Target (plasmid stabilization protein from Pseudomonadota): MSAVHWTDEALACLEELHAHIGSVDPAAAARMIERLLARTRQLPDHPLSGRTVPDYRRADLRELLERPYRIIYRVSPGQIEIITIKHYRQRLPHQPEALARSTDAN

Starting nanobody (VHH): EVQLLESGGGLVQPGGSLRLSCAASGFLVLLYRMSWVRQAPGKGPEWVSGIGSIDDETYYADSVKGRFTISRDNSKNTLYLQMNSLRAEDTAVYYCARDPRPKQPDGVFYRGQGTLVTVSS

Backbone model:
């Protein structure tokens, strides 16, 4: 059974989508948070249940779909890391190292 | 605007119990590491207990383990500290605090005005 960790980027994404949806419909925002959290609950027992992210050709980078969002996570021995949450319309960064970047380095 | 409002403090005899509450607004408690910190008269701040973001992982200072329980009610956006088997050395002002995330360059440590707990026979 693998432990699930949420990166700071993934937490910020949850807060941003909650604020965005909640500005119009607070109940819908709460439901969206619950759907996203519930979607990840299979991962401790089934870490490979998400498909590989097609953009990167990396077996350790996977996604779960919870319309309209992609939950992008990394699998390593005994650990699952929720890296980021992207809307279907958002472009992924060219390099996977930028998925969880929150700095303005470079 | 981020606000934290502690309540539930008071005067209690040794061996007694109190439950502290921290009503939060302007953010989701679920999404942050949250802590209780106390400050006794004439002393610096002392970390008491913490709860992780998203999960229910809880942490305690050795001085309170087995006597205090931190919890969170996400539907009320409220943090709690259940304090049992209180001792005179637990007398302090108790603050709830939102810990900064590690990647915030100017991370801000928010806390409320505190609630006074006095344990005296």
């Amino acid at each position: 059974m693998s432990a699930v960790h949420w990166t700071d980027e993934a937490l910020a994404c949850l807060e941003e989508l909650h604020a965005h949806i909640g500005s119009v419909d607070p109940a819908a925002a709460a439901r969206m948070i619950e759907r996203l959290l519930a979607r990840t609950r299979q991962l401790p027992d089934h870490p490979l249940s998400g498909r590989t992210v097609p953009d990167y050709r990396r077996a350790d980078l996977r996604e779960l779909l919870e319309r309209p969002y992609r939950i992008i996570y990394r699998v390593s021995p005994g650990q699952i890391e929720i890296i980021t949450i992207k809307h279907y319309r958002q472009r992924l960064p060219h390099q996977p190292e930028a998925l969880a970047r929150s700095t303005d380095a470079n | 605007e981020v606000q934290l409002l502690e309540s539930g403090g008071g005067l209690v005899q040794p061996g007694g119990s109190l439950r502290l509450s921290c009503a939060a607004s302007g953010f989701l408690v679920l999404l942050y590491r949250m802590s209780w910190v106390r400050q006794a008269p004439g002393k610096g701040p002392e970390w008491v207990s913490g709860i992780g973001s998203i999960d229910d992982e809880t942490y305690y200072a050795d001085s309170v383990k087995g006597r205090f329980t931190i919890s969170r009610d996400n539907s009320k956006n409220t943090l709690y500290l259940q304090m049992n088997s209180l001792r005179a050395e637990d007398t302090a002002v108790y603050y709830c605090a939102r810990d900064p995330r590690p990647k915030q360059p100017d991370g801000v440590f928010y806390r409320g005005q505190g609630t006074l707990v006095t344990v005296s026979s």

The site was mostly helical, comprising target Asp8, Leu11, Ala12, Leu14, Glu15, His18, Ile33 and Leu37, plus the strand residues Val4 and Trp6. Numbering is sequential along each chain rather than by an antibody scheme. All structures and outcomes here were predicted computationally, and none was checked at the bench. Each mutant was built on and compared with the best design so far, called the reference, and all substitutions were in the nanobody.

The first mutant combined F27K, L31T and Y32R in CDR1. Phe27 had grazed target Glu15, Leu31 had packed against target Leu14 and Glu15, and Tyr32 had hydrogen-bonded to that glutamate. The result was a predicted loss. The nanobody shifted, and although its Thr31 and Arg98 found polar contacts with target Glu15, its Arg101 lost both a salt bridge there and packing against target Leu11. The new contacts apparently did not repay the old ones.

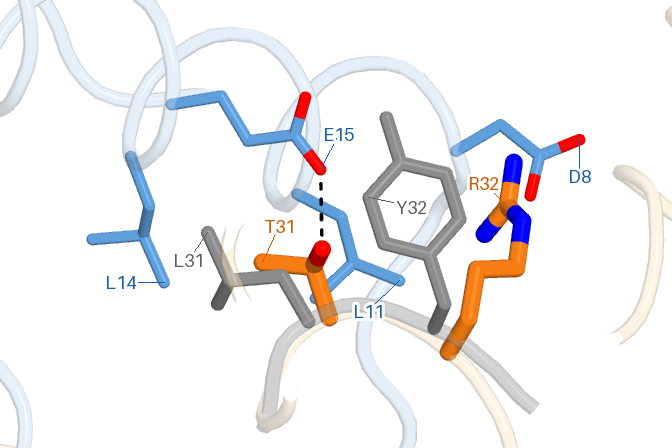
L31T and Y32R beside target Asp8, Leu11, Leu14 and Glu15, with old side chains gray, new ones orange and target residues blue. These views use one predicted model apiece and draw its polar contacts as dashes; the discussion ignores those that don't recur across predictions.

Next came L30V and L31K in CDR1 with P102N in CDR3. Leu31 had rested on target Leu14 and Glu15, while Leu30 only brushed target Ile33 and Leu37, and Pro102 target Asp8. Predicted affinity fell sharply, and no reliable binding mode emerged. A charge placed against target Leu14 was a plausible cause, though not an isolated one.

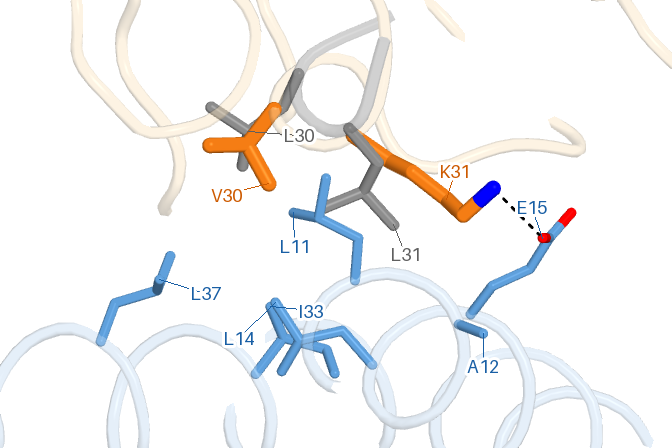
L31K and L30V near target Leu14, Glu15, Ile33 and Leu37.

S53M in CDR2 was paired with R101H in CDR3. Ser53 had lightly touched target Leu11, whereas Arg101 lay against target Asp8 and Leu11 and formed a salt bridge with Glu15. By the model, this mutant was far less likely to bind, and it could not be placed with confidence. Histidine, shorter and mostly uncharged, probably could not do both of the arginine's jobs.

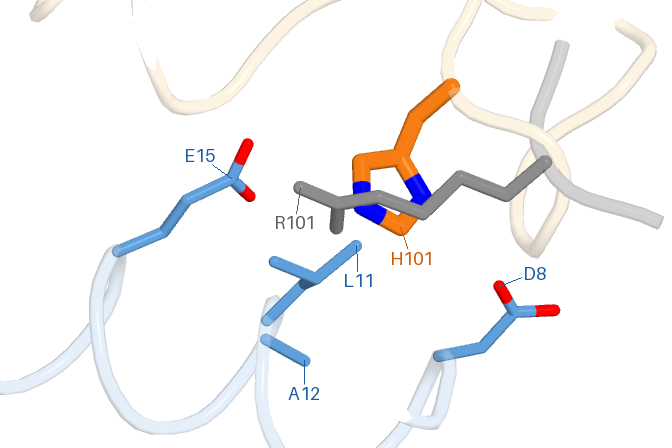
R101H with target Asp8, Leu11, Ala12 and Glu15.

L28Y and Y32W enlarged two CDR1 residues, which had contacted target His18 and Glu15, respectively. The pair was predicted to be beneficial and became the reference. Tyr28 reached target Ile33 as well as His18, and Trp32 kept the hydrogen bond to target Glu15, although the backbone of binder Lys103 lost its bond to target Asp8. Broader aromatic coverage may have helped.

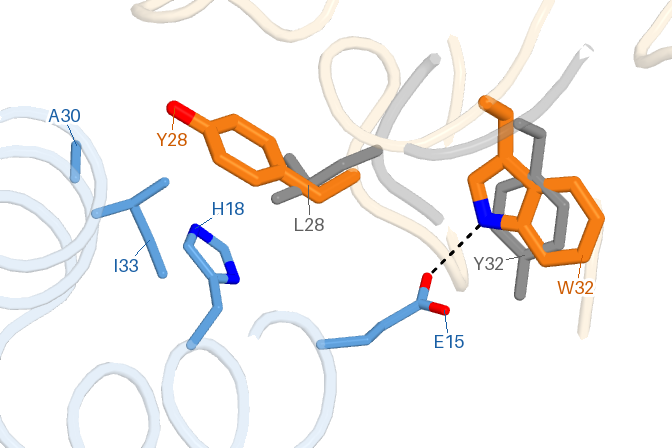
L28Y and Y32W with target Glu15, His18 and Ile33.

W32Y was then tried with D106L in CDR3. Trp32 had hydrogen-bonded to target Glu15, and Asp106 had no lasting contact. These substitutions were predicted to diminish binding. Tyr32 lay against target Glu15 without the hydrogen bond, binder Arg101 lost its salt bridge, and Leu106 stayed clear of the target. Weaker engagement of the glutamate was the likeliest explanation.

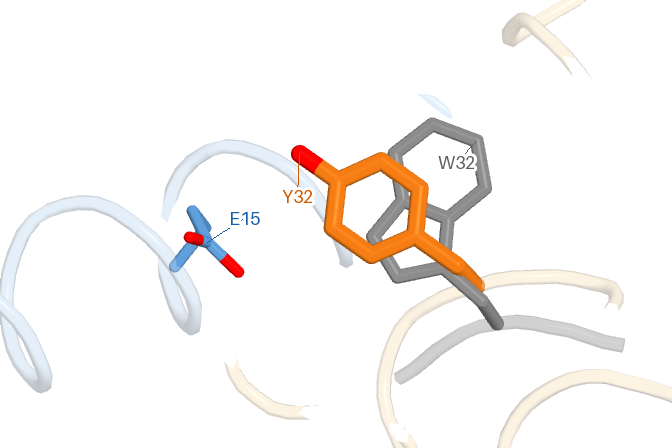
W32Y beside target Glu15.

Another mutant joined D106L to Y28L, replacing the tyrosine that spanned target His18 and Ile33. It was predicted to be neutral, so the reference stood. Leu28 touched only target His18, and Leu106 again found no partner, suggesting that the extra reach to target Ile33 was worth little.

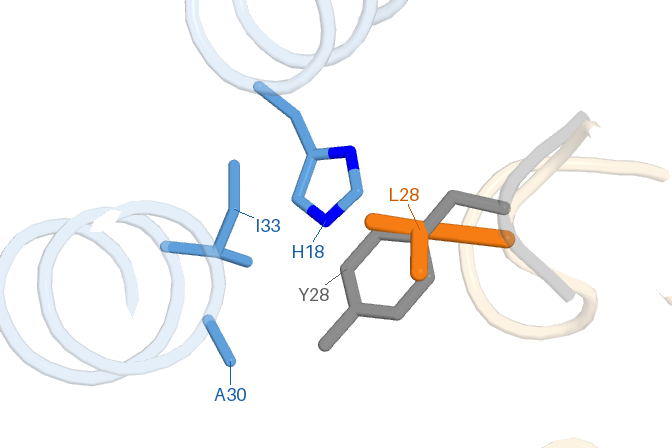
Y28L with target His18, Ala30 and Ile33.

P102G and K103G removed two CDR3 side chains. Both residues had skimmed target Asp8, and Lys103 also target Thr103. Predicted affinity hardly moved, and the pair was not kept. Gly102 made a backbone hydrogen bond to target Asp8, while Gly103 had no steady contact. The flexibility of adjacent glycines may have offset the new bond.

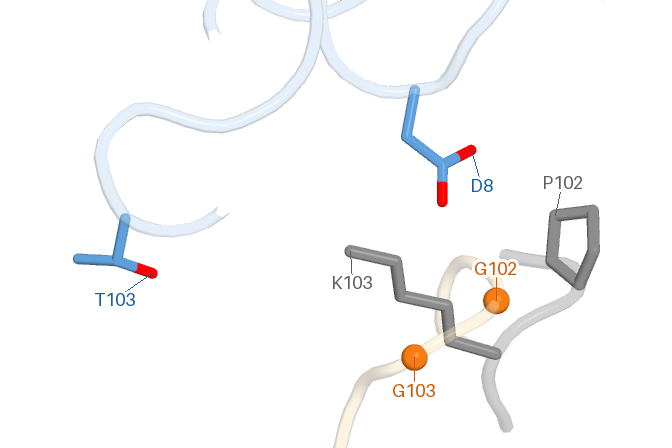
P102G and K103G with target Asp8 and Thr103.

Y28R, L31M and K103A came together. Tyr28 had covered target His18 and Ile33, Leu31 had covered target Leu14 and Glu15, and Lys103 had made only glancing contacts. The combination was predicted to be deleterious. Arg28 kept only target His18, but Met31 added target Ile33, the Ala103 backbone bonded to target Asp8, and binder Ser53 settled against target Leu11. These contacts did not explain the loss.

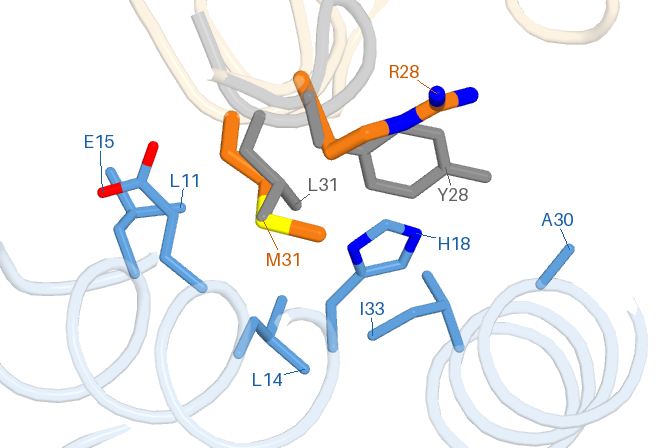
L31M and Y28R among target Leu14, Glu15, His18 and Ile33.

Y28F and L31N altered the same two CDR1 residues, over target His18 and Ile33 and over target Leu14 and Glu15. A large predicted loss followed, with no trustworthy pose. Since Phe28 lacked only a hydroxyl and leucine had been tolerated there, suspicion fell mainly on the polar Asn31 in a hydrophobic spot.

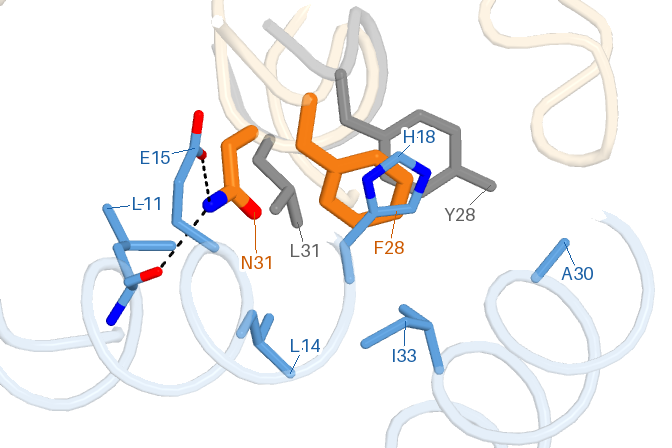
Y28F and L31N with target Leu14, Glu15, His18 and Ile33.

Y28L and P102G were then combined, changing the tyrosine on target His18 and Ile33 and the proline beside target Asp8. Predicted affinity rose, making this the reference. Leu28 retained target His18, and the Gly102 backbone hydrogen-bonded to target Asp8. Unlike proline, glycine has an amide hydrogen to donate, which may have helped. However, each substitution had already appeared in a neutral mutant, so the benefit seemed to depend on context.

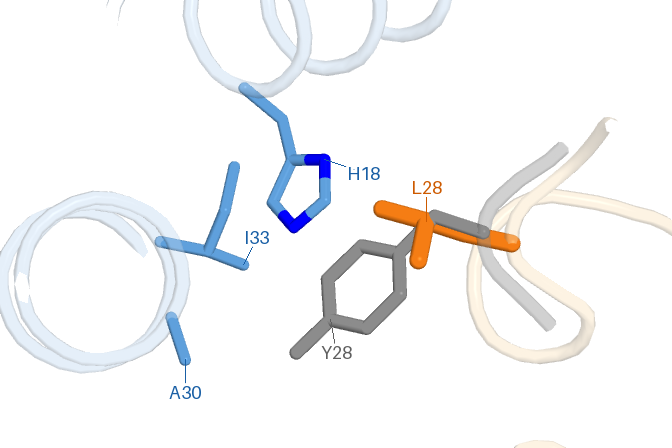
Y28L near target His18, Ala30 and Ile33.

S53P and Q104R changed a CDR2 serine that barely reached target Leu11 and a CDR3 glutamine with no stable partner. They were predicted to boost binding, and both were carried forward. Pro53 packed against target Leu11, while Arg104 lay over target Ala12 and formed salt bridges with Glu9 and Glu16. A nonpolar ring suits a leucine and a long cation suits an acidic surface, so either could have contributed.

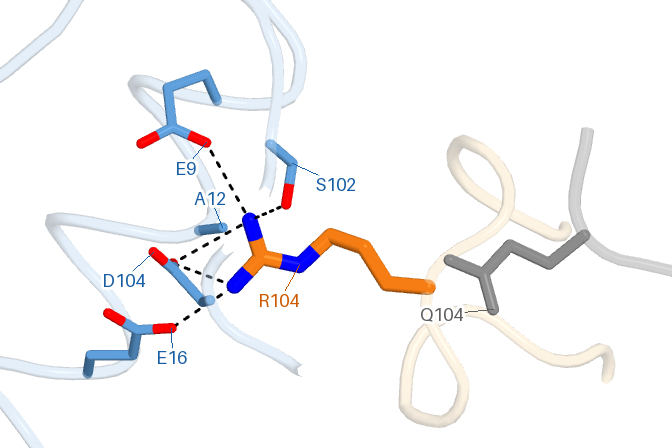
Q104R with target Glu9, Ala12 and Glu16, the old binder superimposed on the new pose.

W32Y was next paired with G52R in CDR2. Trp32 had packed and hydrogen-bonded with target Glu15, and Gly52 had no steady contact. The model made this mutant less likely to bind. Tyr32 preserved both interactions, but Arg52 merely brushed target Val4, the pose moved, and binder Arg104 lost target Glu16. Accommodating a large side chain in place of glycine may have forced the shift.

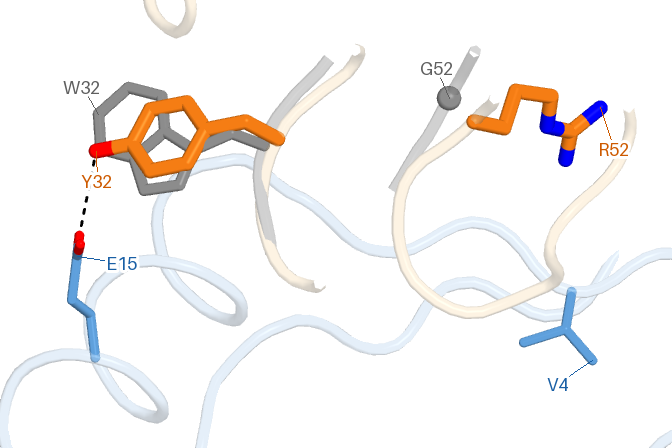
W32Y and G52R with target Val4 and Glu15.

F27Y, I54V and R104Y touched all three loops. Phe27 had grazed target Glu15, Ile54 had nestled among target Trp6, Leu11 and Leu37, and Arg104 had bridged target Glu9 and Glu16. Predicted affinity fell. Tyr27 stayed marginal, Val54 no longer reached target Leu11, and Tyr104 made no lasting contact. Both thinner packing and the missing salt bridges could have mattered.

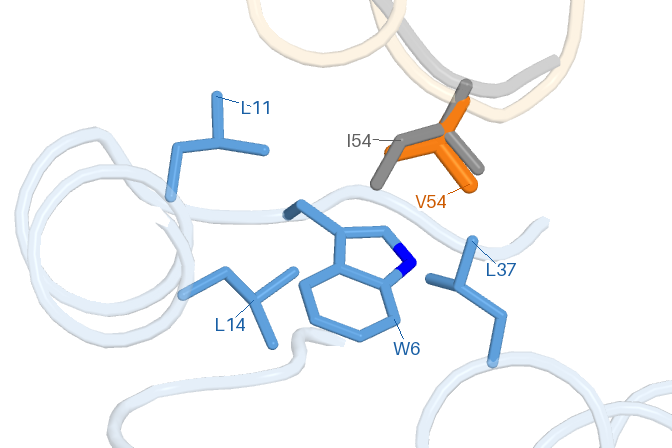
I54V with target Trp6, Leu11, Leu14 and Leu37.

I54F and R101L replaced the isoleucine on target Trp6, Leu11 and Leu37 and the arginine on target Asp8, Leu11 and Glu15. This was predicted to be strongly deleterious, and no dependable complex resulted. Leucine cannot form a salt bridge, and phenylalanine may have been too bulky for the patch, but their effects could not be separated.

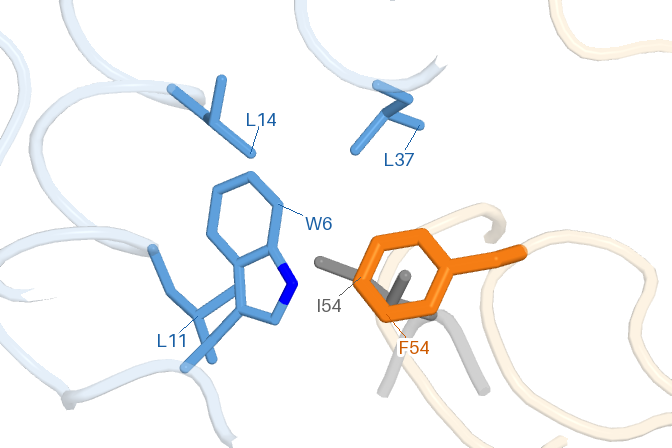
I54F against target Trp6, Leu11, Leu14 and Leu37.

L31W came with P105I in CDR3. Leu31 had sat on target Leu14 and Glu15, while Pro105 had no persistent contact. Predicted affinity dropped steeply, leaving the pose uncertain. Tryptophan may have overfilled the space, or losing the proline may have reshaped CDR3.

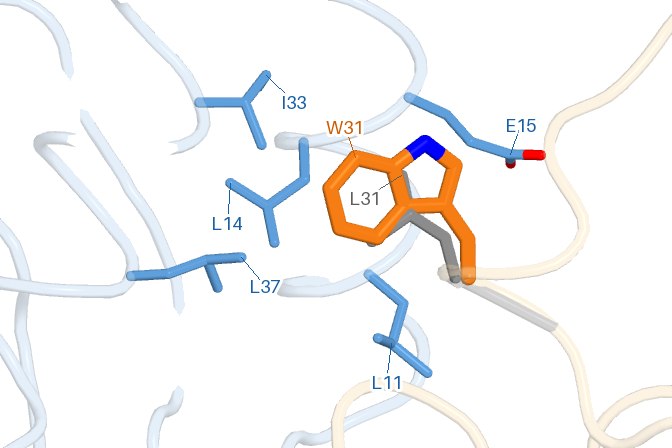
L31W amid target Leu11, Leu14, Glu15, Ile33 and Leu37.

L30P and R104G changed a leucine at the fringe of target Ile33 and Leu37 and the arginine across target Glu9, Ala12 and Glu16. The outcome was a predicted loss. Neither new residue held on to the target. Removing the salt bridges offered one explanation, and a proline constraining CDR1 another.

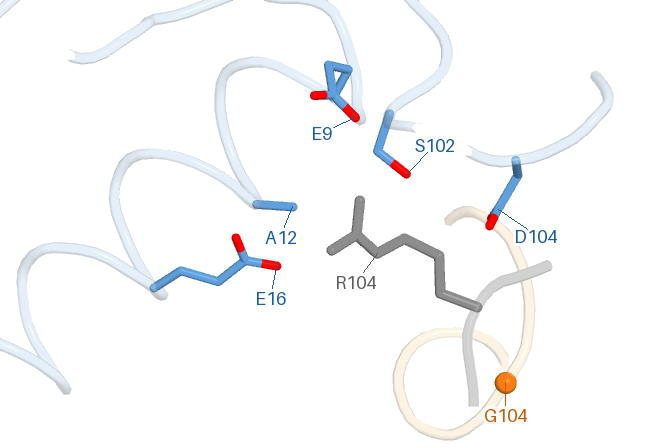
R104G with target Glu9, Ala12 and Glu16.

L31I, P53A and R104Y followed. Leu31 had contacted target Leu14 and Glu15, Pro53 target Leu11, and Arg104 target Glu9, Ala12 and Glu16. Together they were predicted to diminish binding greatly. Ile31 and Ala53 kept the same partners, while Tyr104 had none. The lost salt bridges probably contributed, though the contacts did not explain why this drop exceeded that of the earlier mutant with R104Y.

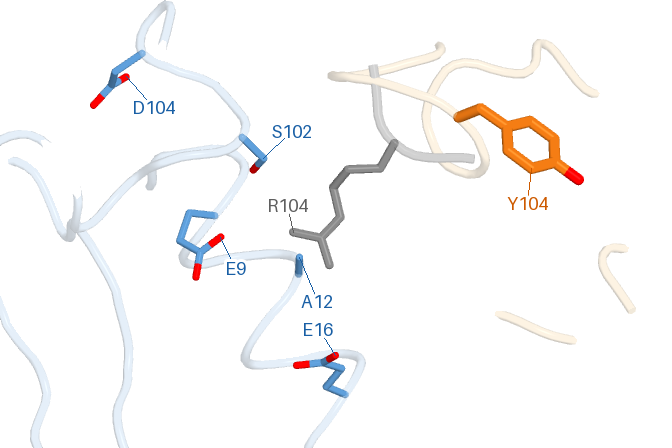
R104Y beside target Glu9, Ala12 and Glu16.

F27R, L30F and P53L were made together. Phe27 had skimmed target Glu15, Leu30 had skimmed target Ile33 and Leu37, and Pro53 had leaned on target Leu11. The mutant was much less likely to bind, by the model, and had no convincing placement. Larger side chains at binder positions 30 and 53 may have crowded the hydrophobic patch.

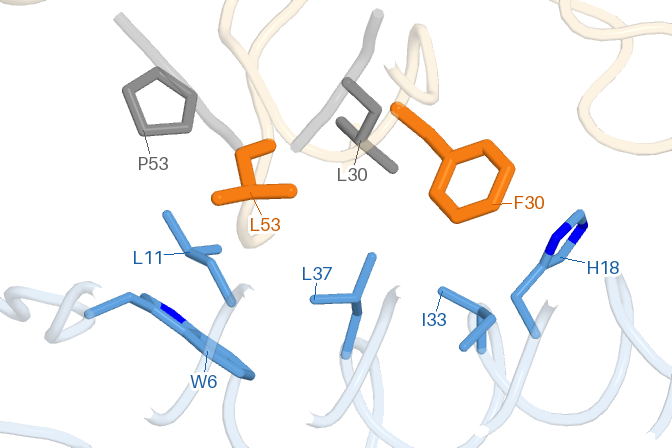
L30F and P53L with target Trp6, Leu11, Ile33 and Leu37.

W32Y was also combined with D99H and F109D in CDR3. Trp32 had packed and hydrogen-bonded with target Glu15, whereas Asp99 and Phe109 had no steady target contact. This gave a predicted gain and a new reference. Tyr32 kept both interactions, His99 and Asp109 stayed off the target, and binder Arg104 lost its salt bridge to target Glu16. The contacts did not account for the gain, which might have reflected a change in how CDR3 was supported.

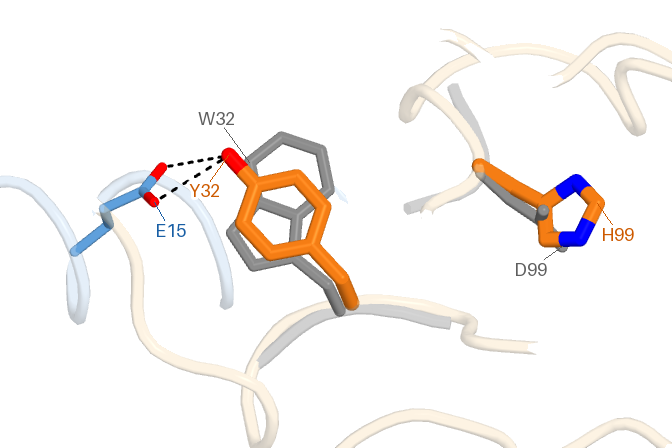
W32Y and D99H with target Glu15.

That mutant was the best overall and was predicted to be far more likely to bind than the start. It carried S53P, D99H, P102G, Q104R and F109D, with positions 28 and 32 back at their original residues.

Final nanobody: EVQLLESGGGLVQPGGSLRLSCAASGFLVLLYRMSWVRQAPGKGPEWVSGIGPIDDETYYADSVKGRFTISRDNSKNTLYLQMNSLRAEDTAVYYCARHPRGKRPDGVDYRGQGTLVTVSS

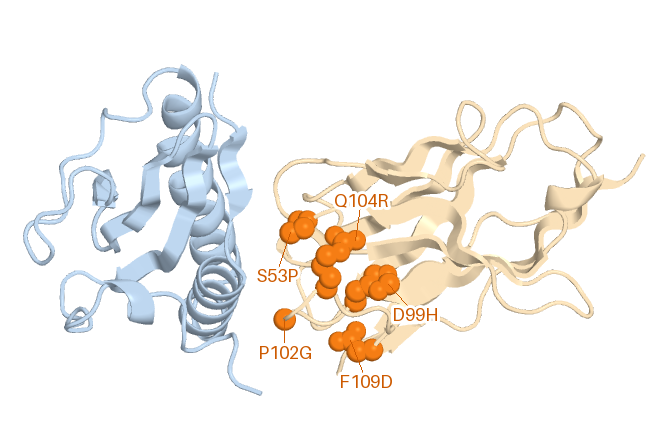
The final complex, with the target pale blue, the nanobody pale orange and side chains that differ from the start as orange spheres.

For this target, the predictions favored moderately sized nonpolar side chains on the hydrophobic face: binder Leu31 on target Leu14, binder Ile54 on target Trp6, Leu11 and Leu37, and binder Pro53 on target Leu11. Leucine at binder position 28 was enough to cover target His18. Among polar contacts, they favored holding target Glu15 with binder Arg101 and a hydrogen-bonding aromatic, tyrosine or tryptophan, at binder position 32, and offering the Gly102 backbone to target Asp8. Arginine also looked preferable at binder position 104, although its salt bridges were not a firm feature of the final interface.

The predictions argued against replacing binder Leu31, Ile54, Arg101 or Arg104, even conservatively in the case of the first two, and against adding bulk at binder positions 52 and 53. Every mutant carried several substitutions, so these preferences were inferred from combinations, with the most repeated support for keeping Leu31.